The target was a bacterial HPr domain-containing protein. Its binding site brought together two helical stretches, neighbouring loops and part of a strand, mixing hydrophobic side chains with hydroxyl groups and positive charges.

Target sequence: MIRQQIIIQNKLGLHTRAAAKLVDVAKRYESNIELIYRDRIVNAKSIMGVITLGAQKDSVVDVAIDGSDENVAFEALQKLVNEKFGED

Starting minibinder, 68 residues: ARERVRELFREIRREIATGRPDLERSEAILAEAVRVILEGGLPEDEDERFLDEFQRLAKAAQALRAAQ

Computed backbone of the complex, before any changes:
């Protein structure tokens, strides 16, 4: 089980386009992936969950990942955040 | 594309009106709405208004379920 923090770095935050990319990455892995922000826990594989999270640029979001591929799943999510969801 | 978006608005509003929105159905409606809006070639400001409203409806559906 992994419990780590990511810091949203793209200008628009977890808006719909960024959320769609996050969900797409998360769905590639077998692990259960949850995002925790401001009293909310959402399934990272749910577009409804992620877009309602409300995370903005510089928001600190907890990621909880549990599964056989949890390490590579976290690496992929961290890489996506570091790349600012492909948004310049 | 506006016609499909309006249909999806009606569907998600119907789910909310039950007072007990089905999360699996709501997820499917929202996923389709996001796809149609982003691929629909509408003016950027119109896209953002539709996406904002769907986001508000998604929050309302989650709030209704959480109120159990």

At the start, the binder's second helix laid Ser26 and Leu30 against target Met48, while its Glu27 hydrogen-bonded to target Ser46 and the adjoining backbone. The third helix reached target Thr16, Arg17, Met48, Ile51 and Thr52. All structures and binding changes were computed predictions, not measurements. Each mutant was built from and compared with the parent sequence, meaning the best design up to that point.

Mutating binder Lys59 to Ser left predicted binding about the same. The lysine, on the third helix, had rested on target Thr52 near the like charge of Arg40. Serine removed that charge but only grazed Thr52, so relief from repulsion may have been offset by lost packing. The mutation was not kept.

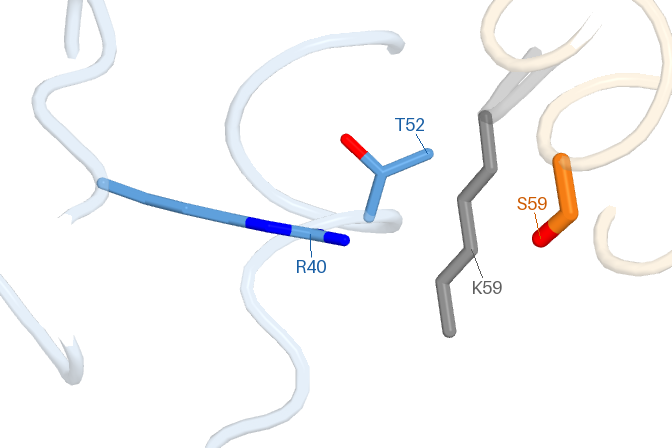
Binder Lys59 to Ser near target Arg40 and Thr52, with the old side chain gray, the new one orange and target residues blue. Dashes in these pictures mark polar contacts in a single prediction; the text goes by what most predictions agree on, which may be fewer bonds.

With binder Lys59 changed to Phe, the mutant was predicted to bind far better. Phenylalanine also removed the charge, but packed against both Ile51 and Thr52 of the target. Elsewhere, binder Leu23 gained contact with target Met48, while a few other contacts lapsed. The comparison with serine suggested that covering this patch mattered more than losing the charge alone. This mutant became the parent sequence.

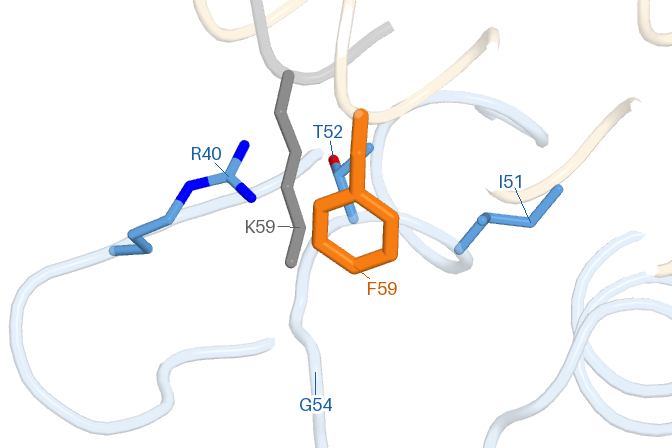
Binder Lys59 to Phe, with target Arg40, Ile51 and Thr52.

Binder Glu27 to Tyr together with Gln62 to Tyr was strongly disfavored by the calculation. Glu27 had hydrogen-bonded to target Ser46 and the backbone of Ile47 and Met48, and Gln62 had lain against target Arg40 and Thr52. The mutant could not be placed reliably on the target, so its contacts were unknown. Neither mutation could be blamed separately, and both were dropped.

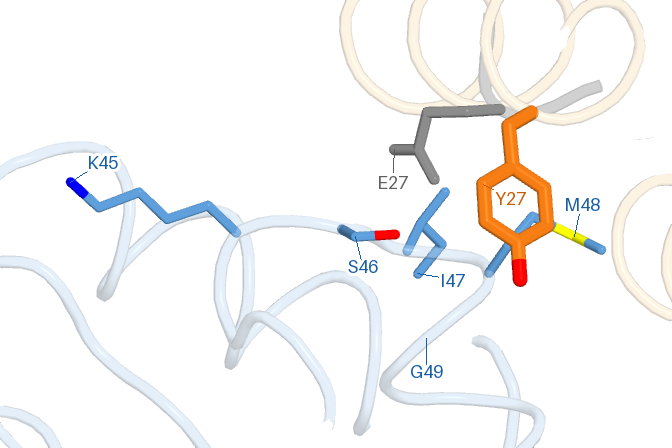
Binder Glu27 to Tyr, with target Ser46, Ile47 and Met48.

The mutant combining binder Ala31 to Ser and Gln55 to Arg was predicted to bind worse. Ser31 gained a hydrogen bond to target Lys27. Arg55 still packed against target Ile51, but lacked the glutamine's hydrogen bonds to the side chain and backbone of target Thr16. That loss was a plausible cause, although neither mutation was tested alone. The parent sequence stood.

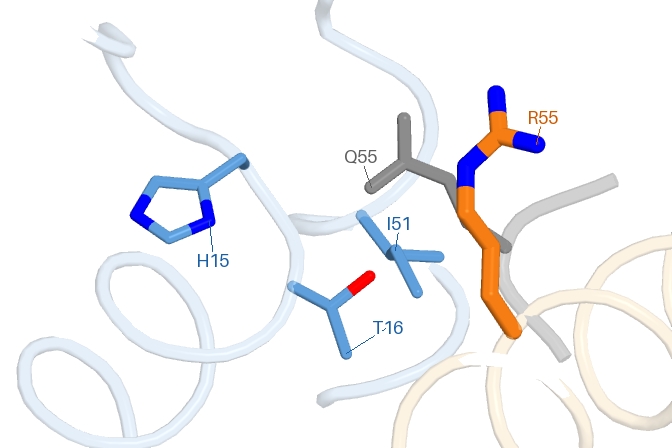
Binder Gln55 to Arg, with target His15, Thr16 and Ile51.

Changing binder Phe54 to Val made the design far more likely to bind, by the model. The phenylalanine, on the third helix, had made no consistent target contact. Valine settled against target Thr16, and binder Ala58 now met target Ile51, although binder Gln55 lost one hydrogen bond. The smaller side chain probably let the helix seat more snugly. Val54 was carried forward.

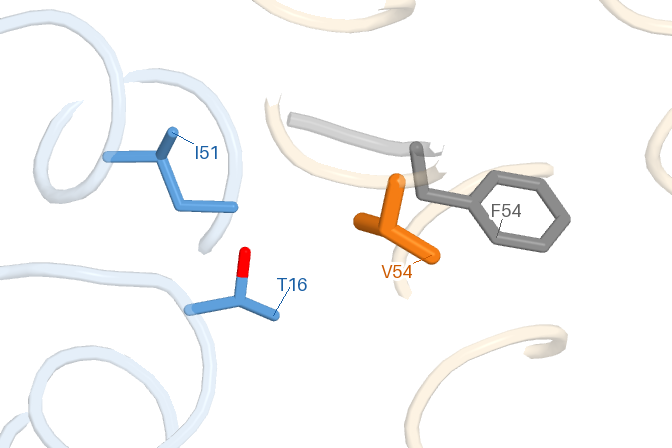
Binder Phe54 to Val, with target Thr16 and Ile51.

Binder Leu23 to Glu, paired with Arg65 to Ile, was favored by the calculation. Glu23 gave up most of the leucine's contact with target Met48, whereas Ile65 packed against that methionine from a position where arginine had found no lasting partner. Binder Gln55 also regained its hydrogen bond to the target's Thr16 side chain. Isoleucine is a natural hydrophobic partner for methionine, but its contribution was not isolated. Both mutations entered the parent sequence.

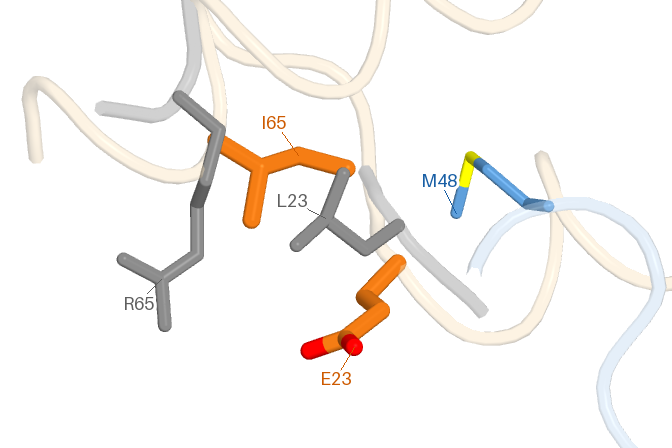
Binder Leu23 to Glu and Arg65 to Ile, with target Met48.

Binder Glu48 to Ala made no appreciable difference to predicted binding and was not adopted. The glutamate had formed a salt bridge with target Arg17, and alanine put nothing in its place. The bridge apparently contributed little, as often happens when water competes for charged groups.

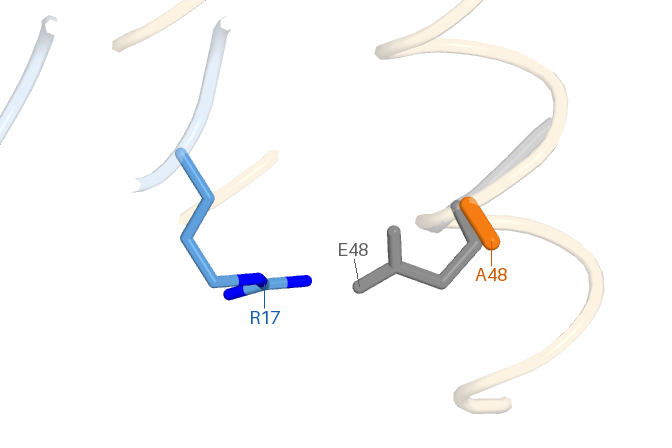
Binder Glu48 to Ala, with target Arg17.

A mutant carrying binder Glu27 to Leu and Phe59 to Val was predicted to bind much more weakly. Leucine still touched target Ser46 and Met48, but its side chain could form no hydrogen bonds. Valine lost target Ile51 and scarcely reached Thr52, while binder Gln55 lost its bonds to target Thr16. Polar and hydrophobic contacts suffered together, so either mutation could have been responsible. Both were discarded.

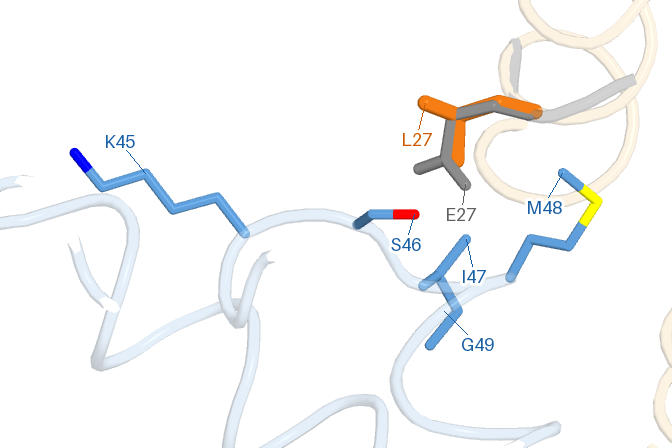
Binder Glu27 to Leu, with target Ser46, Ile47 and Met48.

Reversing a charge with binder Glu48 to Arg left the design about as likely to bind, by the model. Arginine made no stable target contact, but neighbouring binder Asp47 took over the salt bridge to target Arg17, perhaps compensating. The parent sequence was retained.

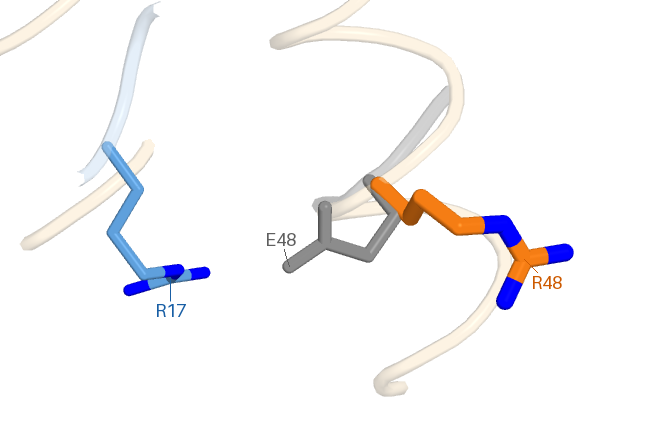
Binder Glu48 to Arg, with target Arg17.

Binder Leu38 to Met was neither favored nor disfavored by the calculation. Leucine, on the second helix, had only brushed target Arg17 and Ala20, and the longer methionine packed against Arg17. This seemingly peripheral contact brought no evident benefit, and leucine stayed.

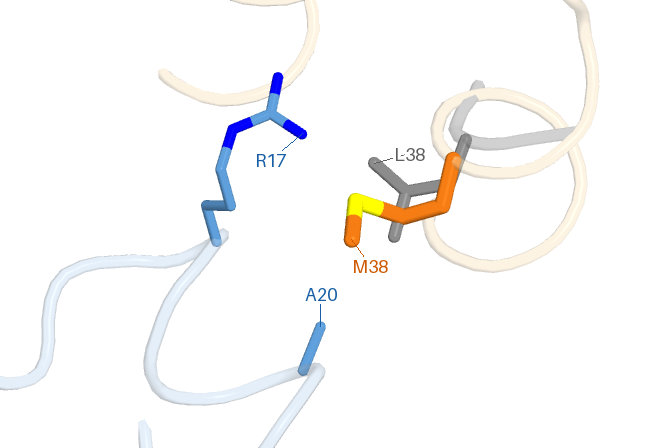
Binder Leu38 to Met, with target Arg17 and Ala20.

After binder Ile65 was changed to Tyr, the mutant was predicted to bind worse and was set aside. Both side chains lay against target Met48, so the contacts did not explain the difference. A compact aliphatic group may simply have fitted better than a large ring with a polar tip.

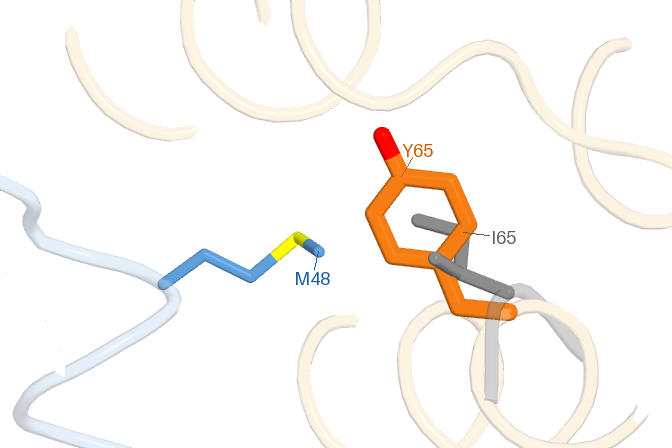
Binder Ile65 to Tyr, with target Met48.

Binder Ala58 to Gln made the design far less likely to bind, by the model. Glutamine kept the alanine's contact with target Ile51, adding packing against Met48 and a hydrogen bond to its backbone. However, binder Leu51, Val54 and Gln55 each lost an interaction with target Thr16. The added bulk probably levered that part of the helix away, outweighing the new contacts. Alanine was retained.

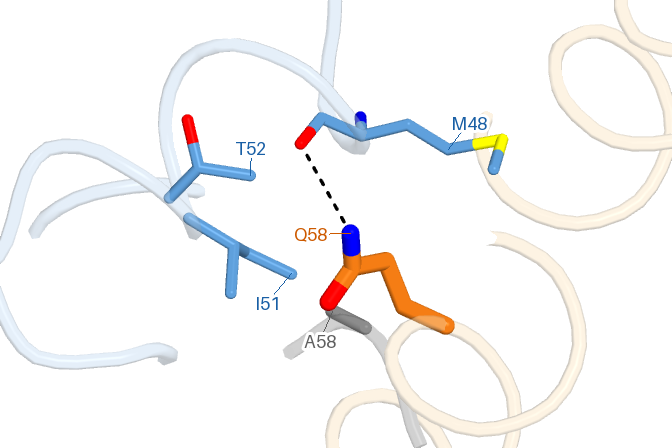
Binder Ala58 to Gln, with target Met48, Ile51 and Thr52.

With binder Leu30 mutated to Pro, the design was predicted to bind far worse. Proline kept little of the leucine's packing against target Met48, and binder Ser26 lost its hold on the same residue. Lacking a backbone amide hydrogen, proline may have distorted the second helix as well as shrinking the contact. It was rejected.

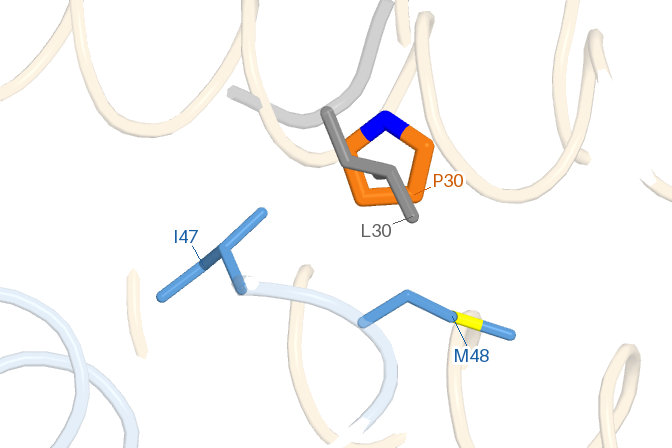
Binder Leu30 to Pro, with target Ile47 and Met48.

The combination of binder Glu48 to Met and Ala58 to Val was heavily disfavored by the calculation. The new methionine only skimmed target Arg17, while valine contacted target Met48 as well as Ile51. The binder shifted, and its Ile65 came away from target Met48. Since other replacements of Glu48 had been tolerated, crowding at position 58 was the likelier explanation. Neither mutation was kept.

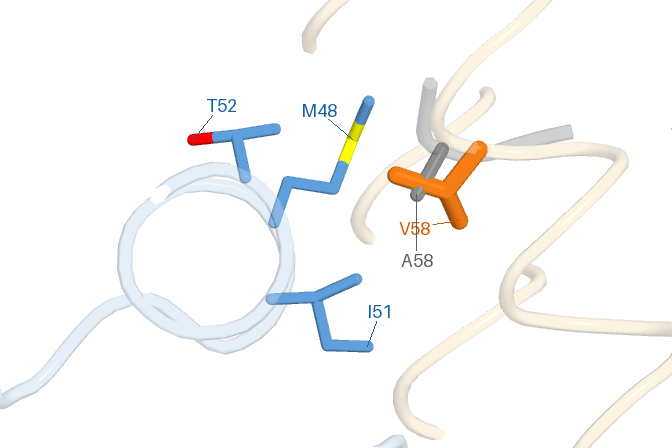
Binder Ala58 to Val, with target Met48, Ile51 and Thr52.

Binder Glu27 to Arg gave a mutant predicted to bind more weakly. Arginine touched target Met48 but made none of the hydrogen bonds to Ser46 or the backbone of Ile47 and Met48. A carboxylate can accept bonds from a hydroxyl and from backbone amides at the start of a helix, whereas arginine is a donor and probably suited this site poorly. Glutamate stayed.

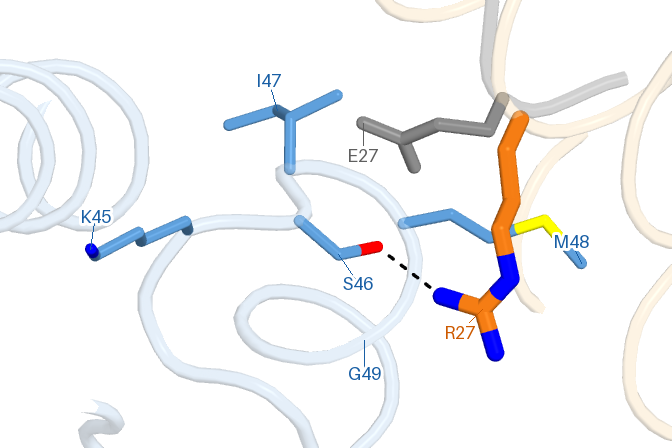
Binder Glu27 to Arg, with target Ser46, Ile47 and Met48.

Mutating binder Ala31 to Glu left predicted binding essentially unchanged. Alanine had made glancing contact with target Ile47, and glutamate formed a salt bridge with target Lys27. The attraction may only have repaid the cost of stripping water from the two charges. The mutation was not carried forward.

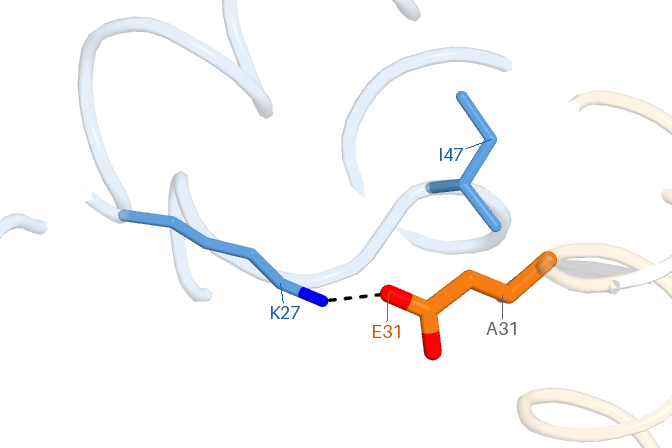
Binder Ala31 to Glu, with target Lys27 and Ile47.

Binder Gln62 to Leu produced a mutant predicted to bind far worse, and it was dropped. Leucine packed against target Thr52 just as glutamine had, but binder Phe59, one helical turn away, lost contact with target Ile51. The branched side chain may have displaced the ring, though the contacts only partly explained so large an effect.

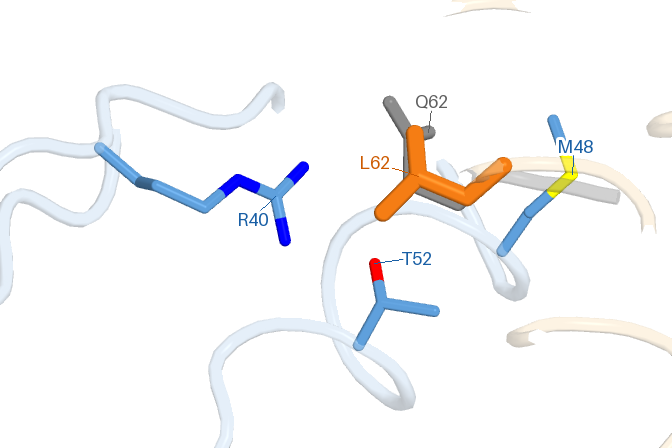
Binder Gln62 to Leu, with target Arg40, Met48 and Thr52.

Binder Glu48 to Trp with Ala58 to Tyr left the design much less likely to bind, by the model. Tryptophan traded the salt bridge for packing across target Thr16, Arg17 and Ala20, and tyrosine met target Thr52 instead of Ile51. The binder moved, breaking the bond between its Glu27 and target Ser46. This again suggested too little room at position 58, although the two effects were not separated. Both mutations were rejected.

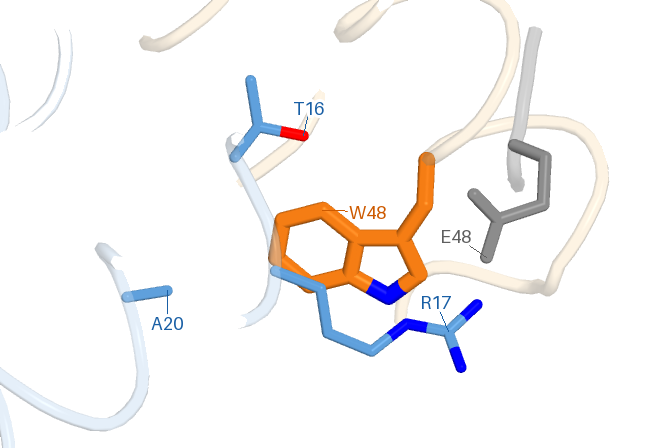
Binder Glu48 to Trp, with target Thr16, Arg17 and Ala20.

The best design overall carried Leu23 to Glu, Phe54 to Val, Lys59 to Phe and Arg65 to Ile. It had a confidently modelled interface and was predicted to bind far more tightly than the start.

Final sequence: ARERVRELFREIRREIATGRPDEERSEAILAEAVRVILEGGLPEDEDERFLDEVQRLAFAAQALIAAQ

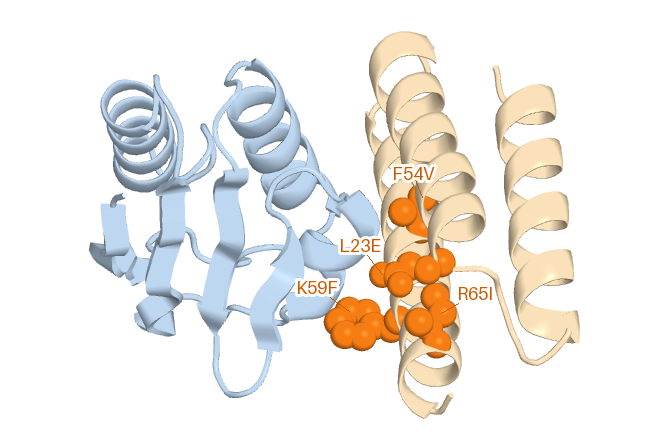
The final complex, with the target pale blue, the binder pale orange and side chains that differ from the start as orange spheres.

Taken together, the predictions favored a binder that covered target Met48, Ile51 and Thr52 with hydrophobic groups of well-matched size. Binder Phe59 spanned target Ile51 and Thr52, while binder Leu30 and Ile65 joined Ser26 around the methionine. Smaller side chains were preferred at two binder positions: valine at 54, against target Thr16, and alanine at 58, against target Ile51. The favored polar residues were binder Glu27, accepting hydrogen bonds around target Ser46, binder Gln55, bonding to target Thr16, and binder Gln62, beside target Thr52.

The predictions were largely indifferent to salt bridges from binder positions 31 and 48, and to methionine at 38. They disfavored every mutant that replaced Glu27 or enlarged Ala58, as well as proline at 30, leucine at 62 and tyrosine at 65. Extra contacts brought no predicted benefit when they came at the expense of the hydrogen bonds to the target's Thr16 backbone or Ser46.